Biochemist: The target is glutathione transferase from Chenopodium quinoa: MANIVVWMEVKAHRFDPIATKLIHELLFTDFFGKEIDNAFVEENEAQLAKVLDVYKARLAMSKYLACKYFTLADLDHMPALQYLMRTKVKQLIDERPHVSAWCKDGLTRLAWEKVWALQEKRLKWLN

The starting nanobody is: EVQLVESGGGLVQAGGSLRLSCAASGFSIEYELTTWYRQAPGKEREWVAAIILYDLTYYADSVKGRFTISRDNSKNTVYLQMNSLKPEDTAVYYCNVNVLGGIDPDEDYWGQGTQVTVSS

How does it sit?

Structural biologist: Against a largely helical surface. Its CDR2 covers target residues from Asp16 to Phe32 and reaches Ala80 and Tyr83, while CDR1 and CDR3 form salt bridges to target Lys114 and Arg86. Numbering is sequential, not Kabat. All structures here are modeled, so every effect on binding is a prediction.

Biochemist: The first step puts methionine in place of CDR3's Gly101, which grazes target Arg86, Ala111 and Lys114. Does predicted binding survive intact?

Structural biologist: No, it weakens. Methionine meets target Gln82, Leu110 and Lys114, but binder Leu33 and Leu100 lose backbone hydrogen bonds. Added bulk may displace this loop.

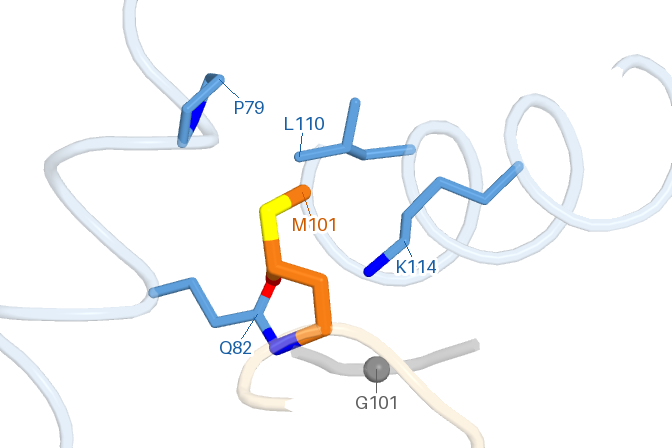
Methionine replacing Gly101 near target Gln82, Leu110 and Lys114, with the old side chain gray, the new orange and target residues blue. In every panel, a dashed line is a polar contact in that particular model; only those that persist from model to model count as bonds in the text.

Biochemist: CDR3's Asn98 has no steady target contact. Good or bad for binding: arginine there?

Structural biologist: Good, the prediction says, and this becomes the parent. Arginine makes no steady contact either, so the contacts don't explain the gain.

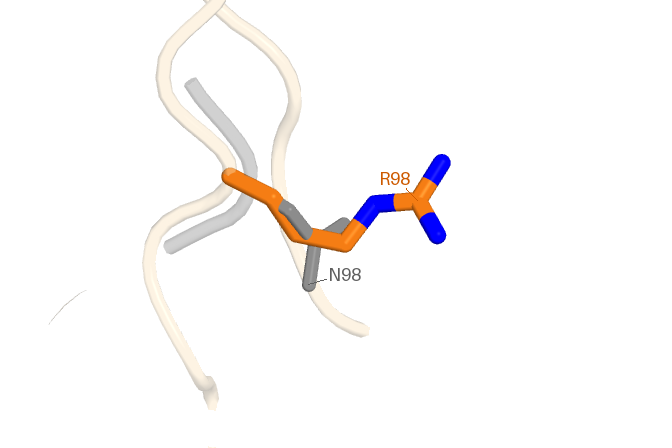
Arginine replacing Asn98, with no target residue close enough to draw.

Biochemist: Is leucine in place of Gly101, now brushing target Gln82 and Arg86, bad news?

Structural biologist: Yes, predicted binding falls sharply. Leucine contacts target Gln82 and Leu110, and neighboring Leu100's backbone bond switches from target Lys114 to Arg86. Adjacent large side chains may crowd the loop.

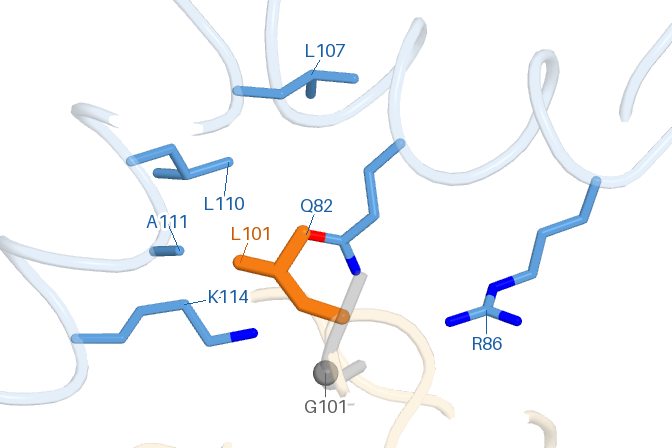
Leucine replacing Gly101 near target Gln82 and Leu110.

Biochemist: CDR2's Ile52 rests on target Phe28. Which way does binding move with asparagine?

Structural biologist: Downward, in the model. The contact stays and backbone bonds form elsewhere, but a polar amide probably suits that aromatic surface poorly.

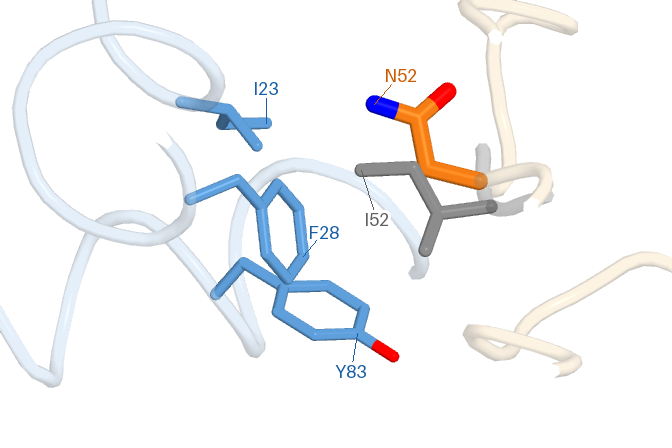
Asparagine replacing Ile52 near target Ile23, Phe28 and Tyr83.

Biochemist: CDR3's Asp106 forms the salt bridge to target Arg86. Does binding survive proline there?

Structural biologist: It is predicted to weaken. Proline touches Arg86 but cannot pair with its charge, a likely cost, and Leu100's backbone bond to target Lys114 goes too.

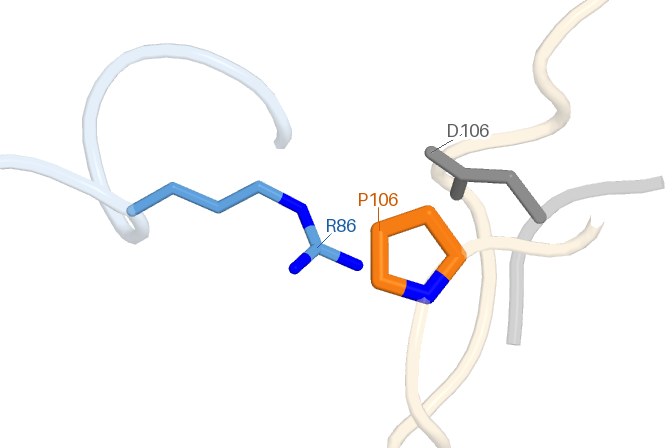
Proline replacing Asp106 beside target Arg86.

Biochemist: CDR1's Tyr31 lies on target Pro79, its backbone bonded to target Tyr83. Arginine there: good or bad?

Structural biologist: Bad, as modeled. Arginine keeps Pro79 and gains a salt bridge to target Asp76, but the pose shifts and the backbone bond disappears. The ring may help seat CDR1.

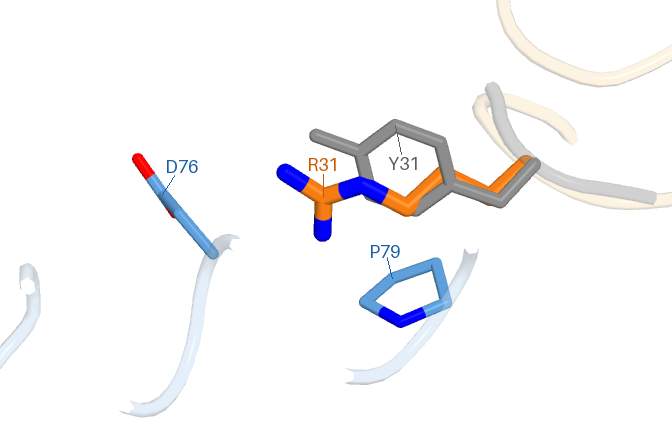
Arginine replacing Tyr31 near target Asp76 and Pro79.

Biochemist: CDR3's Leu100 contacts target Gln82 and Tyr83, its backbone bonded to Lys114. Is arginine bad news?

Structural biologist: Yes, expected binding drops. Arginine keeps Tyr83 and the backbone bond but lies close to target Arg86, where like charges probably repel.

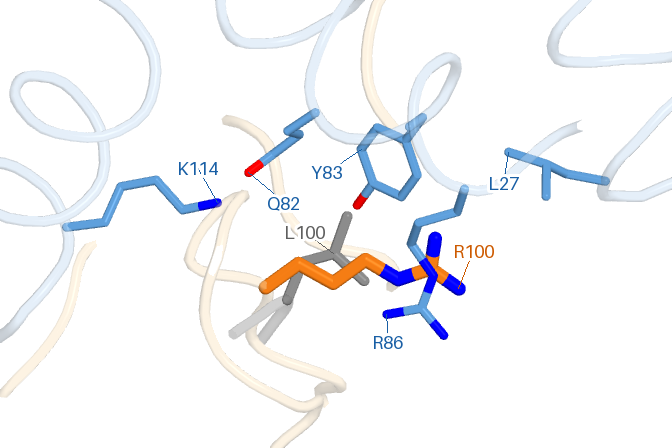
Arginine replacing Leu100 near target Tyr83, Arg86 and Lys114.

Biochemist: Next come isoleucine in place of Leu53, aspartate for Tyr54, arginine for Tyr58 and asparagine for Asp106. Leu53 contacts target Pro79, Ala80 and Tyr83; the tyrosines hydrogen-bond to target Asp16 and His24, respectively, amid broad packing; Asp106 pairs with Arg86. Which direction?

Structural biologist: Steeply downward in the prediction, with no reliable pose. Trading broadly packed rings for charges is a plausible cause, but no single substitution can be blamed.

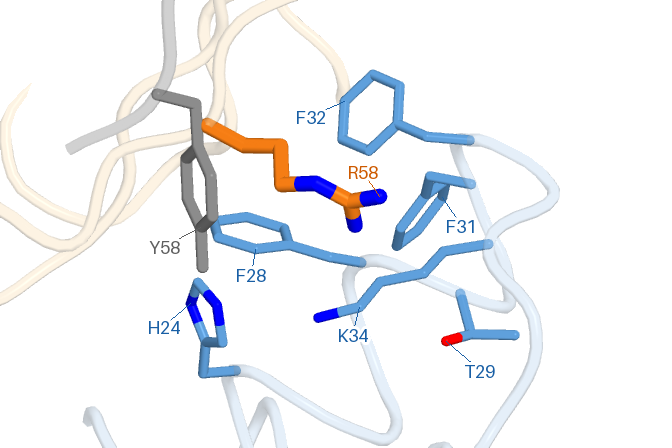
Arginine replacing Tyr58 near target His24, Phe28 and Phe32.

Biochemist: CDR3's Val99 only skims target Lys114. Does binding survive lysine there?

Structural biologist: No, computed binding weakens. The new lysine lies against Lys114, and the contacts offer no clear explanation.

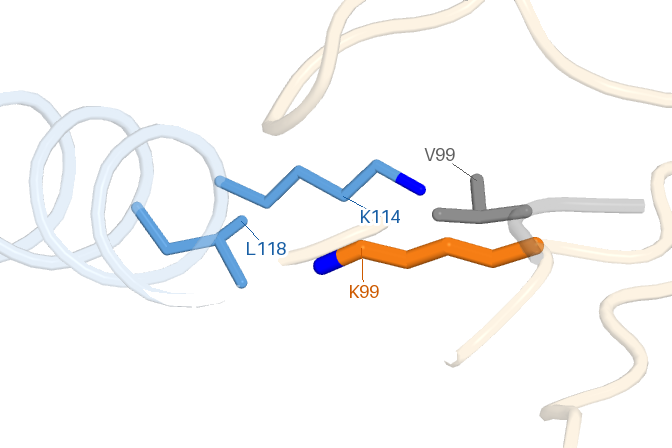
Lysine replacing Val99 near target Lys114 and Leu118.

Biochemist: Good or bad: tryptophan in place of Asp106, the partner of target Arg86?

Structural biologist: Very bad, by prediction. Tryptophan hardly reaches Arg86, apparently giving up the salt bridge for almost nothing.

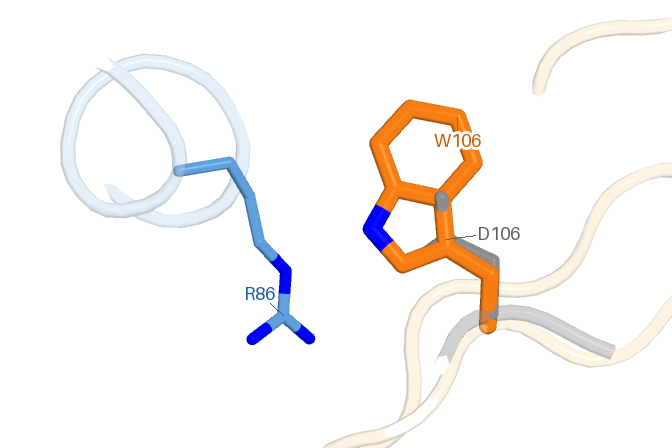
Tryptophan replacing Asp106 near target Arg86, with the old binder laid onto the new pose.

Biochemist: Is arginine in place of Ile52, against target Phe28, bad news?

Structural biologist: Yes, predicted binding is far poorer, and no dependable pose emerges. A long, charged side chain probably fits this hydrophobic spot badly.

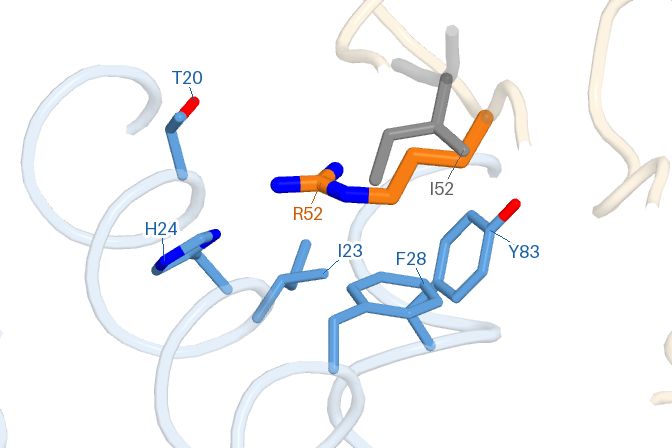
Arginine replacing Ile52 near target Ile23, Phe28 and Tyr83.

Biochemist: Which direction for methionine in place of Tyr31, which touches target Pro79 and bonds to Tyr83?

Structural biologist: Downward, as computed. Methionine keeps both and adds target Leu110 and Lys114. Perhaps a flat ring suits Pro79 better than a flexible chain.

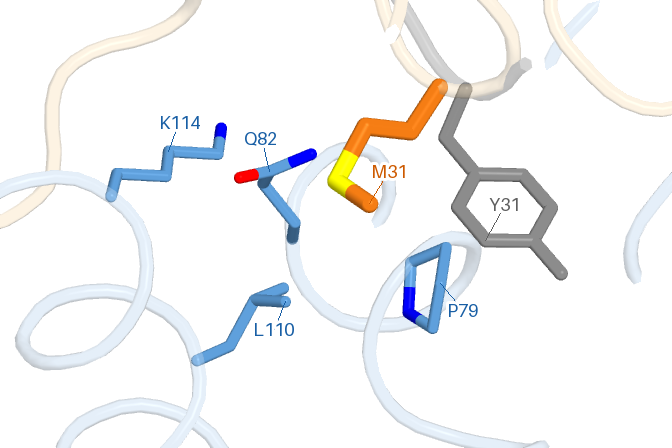
Methionine replacing Tyr31 near target Pro79, Leu110 and Lys114.

Biochemist: Now take alanine in place of both Ile52 and Leu100, leucine for Gly101 and isoleucine for Glu107. Ile52 touches target Phe28; Leu100 holds Gln82, Tyr83 and Lys114; Gly101 grazes Gln82 and Arg86; Glu107 has no steady partner. Does binding survive intact?

Structural biologist: Yes, predicted binding improves, and all four carry forward. The alanines preserve the old contacts, Leu101 meets target Lys114, and Ile107 stays unengaged. Binder Leu53 gains target Ile23. Leucine at 101 fared badly alone, so shrinking its neighbor may make room, though no substitution can take individual credit.

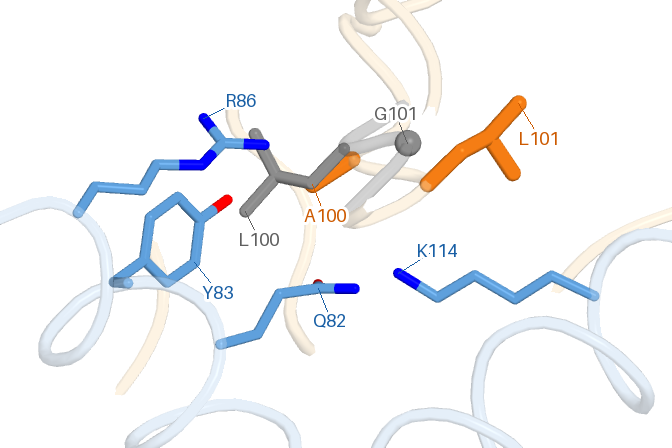
Alanine replacing Leu100 and leucine replacing Gly101 near target Gln82, Tyr83 and Lys114.

Biochemist: The parent's Ala52 touches target Phe28. Phenylalanine there: good or bad?

Structural biologist: Bad, in the model. The ring reaches target Ile23, Phe28 and Tyr83, but binder Leu33 loses Phe28 and Leu53 loses Ile23. It seems to crowd out its neighbors.

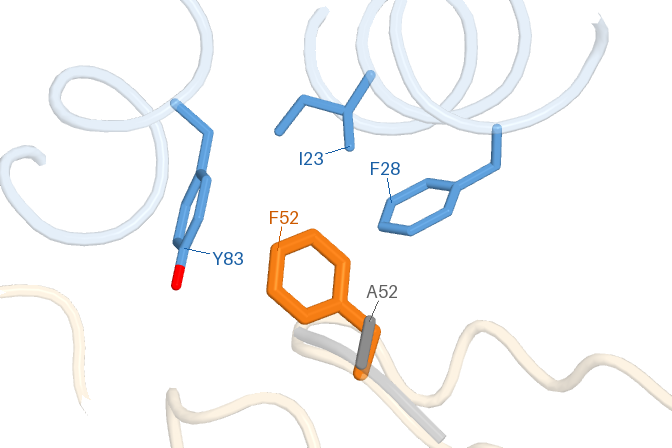
Phenylalanine replacing Ala52 near target Ile23, Phe28 and Tyr83.

Biochemist: CDR1's Leu33 also rests on target Phe28. Is tyrosine bad news?

Structural biologist: Yes, expected binding falls a long way. Tyrosine adds target Phe31 and a backbone bond to Tyr83, but the pose shifts and CDR2 loses contacts with target Ala19 and Ile23. The larger side chain probably pries CDR2 away.

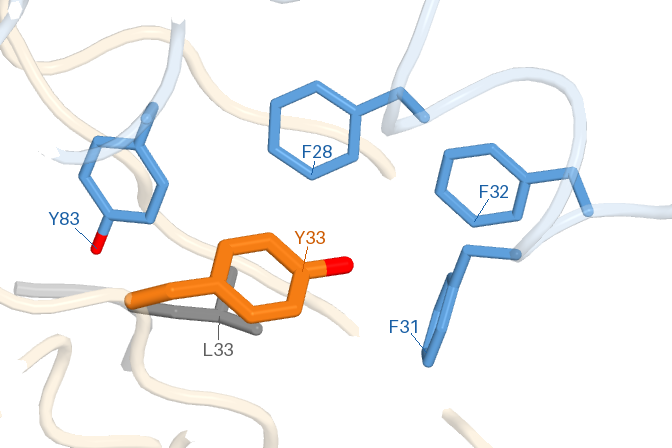
Tyrosine replacing Leu33 near target Phe28, Phe31 and Tyr83.

Biochemist: CDR1's Glu32 pairs with target Lys114. Which direction with tyrosine?

Structural biologist: Sharply downward, by prediction. Tyrosine lies against Lys114 without a salt bridge, and the pose moves. That charge pair may anchor the nanobody's orientation.

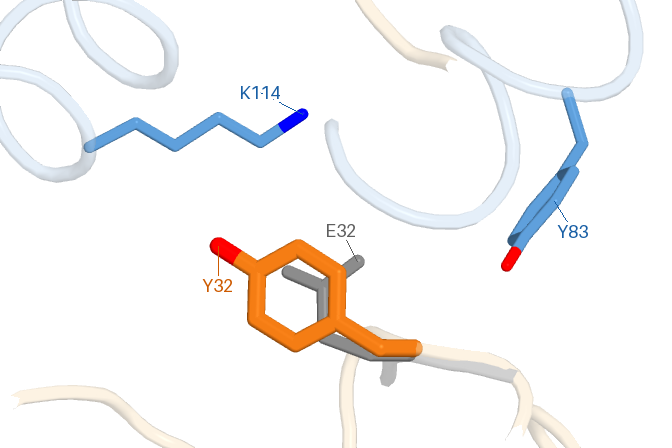
Tyrosine replacing Glu32 near target Tyr83 and Lys114.

Biochemist: Does binding survive leucine in place of Asp106, still paired with target Arg86?

Structural biologist: No, modeled binding weakens. Leucine contacts Arg86 and binder Asp104 gains a backbone bond to it, but neither seems to replace the negative charge.

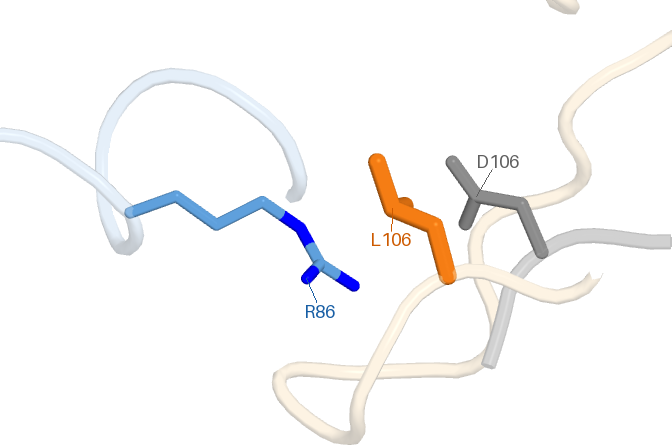
Leucine replacing Asp106 beside target Arg86.

Biochemist: CDR3's Pro105 has no lasting target contact. Good or bad: serine?

Structural biologist: Good, as predicted, and it is kept. Serine's backbone hydrogen-bonds to target Arg86, and binder Ile103 gains target Met85. Removing proline's ring may let the loop settle closer.

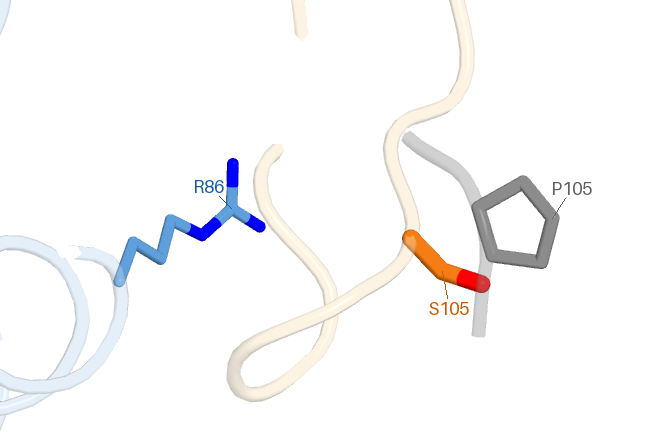
Serine replacing Pro105 beside target Arg86.

Biochemist: Which design comes out best?

Structural biologist: That last one, carrying Ala52, Arg98, Ala100, Leu101, Ser105 and Ile107. Its predicted binding far exceeds the start's, with a confidently modeled interface. Its sequence is: EVQLVESGGGLVQAGGSLRLSCAASGFSIEYELTTWYRQAPGKEREWVAAIALYDLTYYADSVKGRFTISRDNSKNTVYLQMNSLKPEDTAVYYCNVRVALGIDSDIDYWGQGTQVTVSS

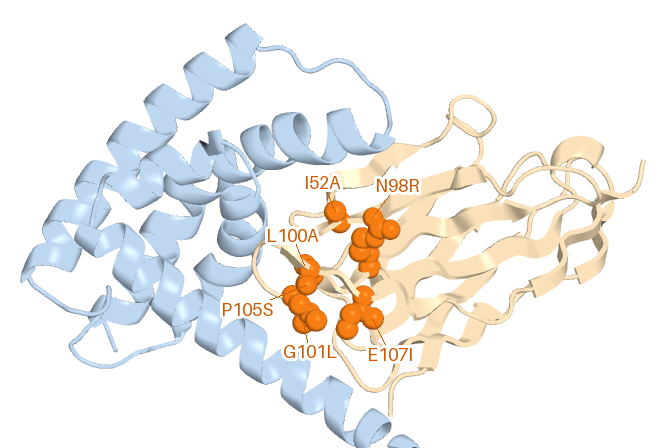
The final complex, with the target pale blue, the binder pale orange and side chains that differ from the start as orange spheres.

Biochemist: What does this target want from a binder?

Structural biologist: The predictions favor acidic side chains at binder positions 32 and 106, facing target Lys114 and Arg86, and tyrosine at 31 against target Pro79. They favor modest hydrophobic residues at 33 and 52, beside target Phe28. Binder Leu53, Tyr54 and Tyr58 supply broad packing, with the tyrosines bonding to target Asp16 and His24, though these are never varied singly.

In CDR3, they favor backbone bonds to target Arg86 and Lys114, serine over proline at 105, and arginine at 98 for reasons unclear. Leucine at 101 fares well only in the combination containing Ala100. They disfavor positive charge at 99 and 100, polar residues at 52, and large rings at 33 or 52, where extra contacts come at their neighbors' expense.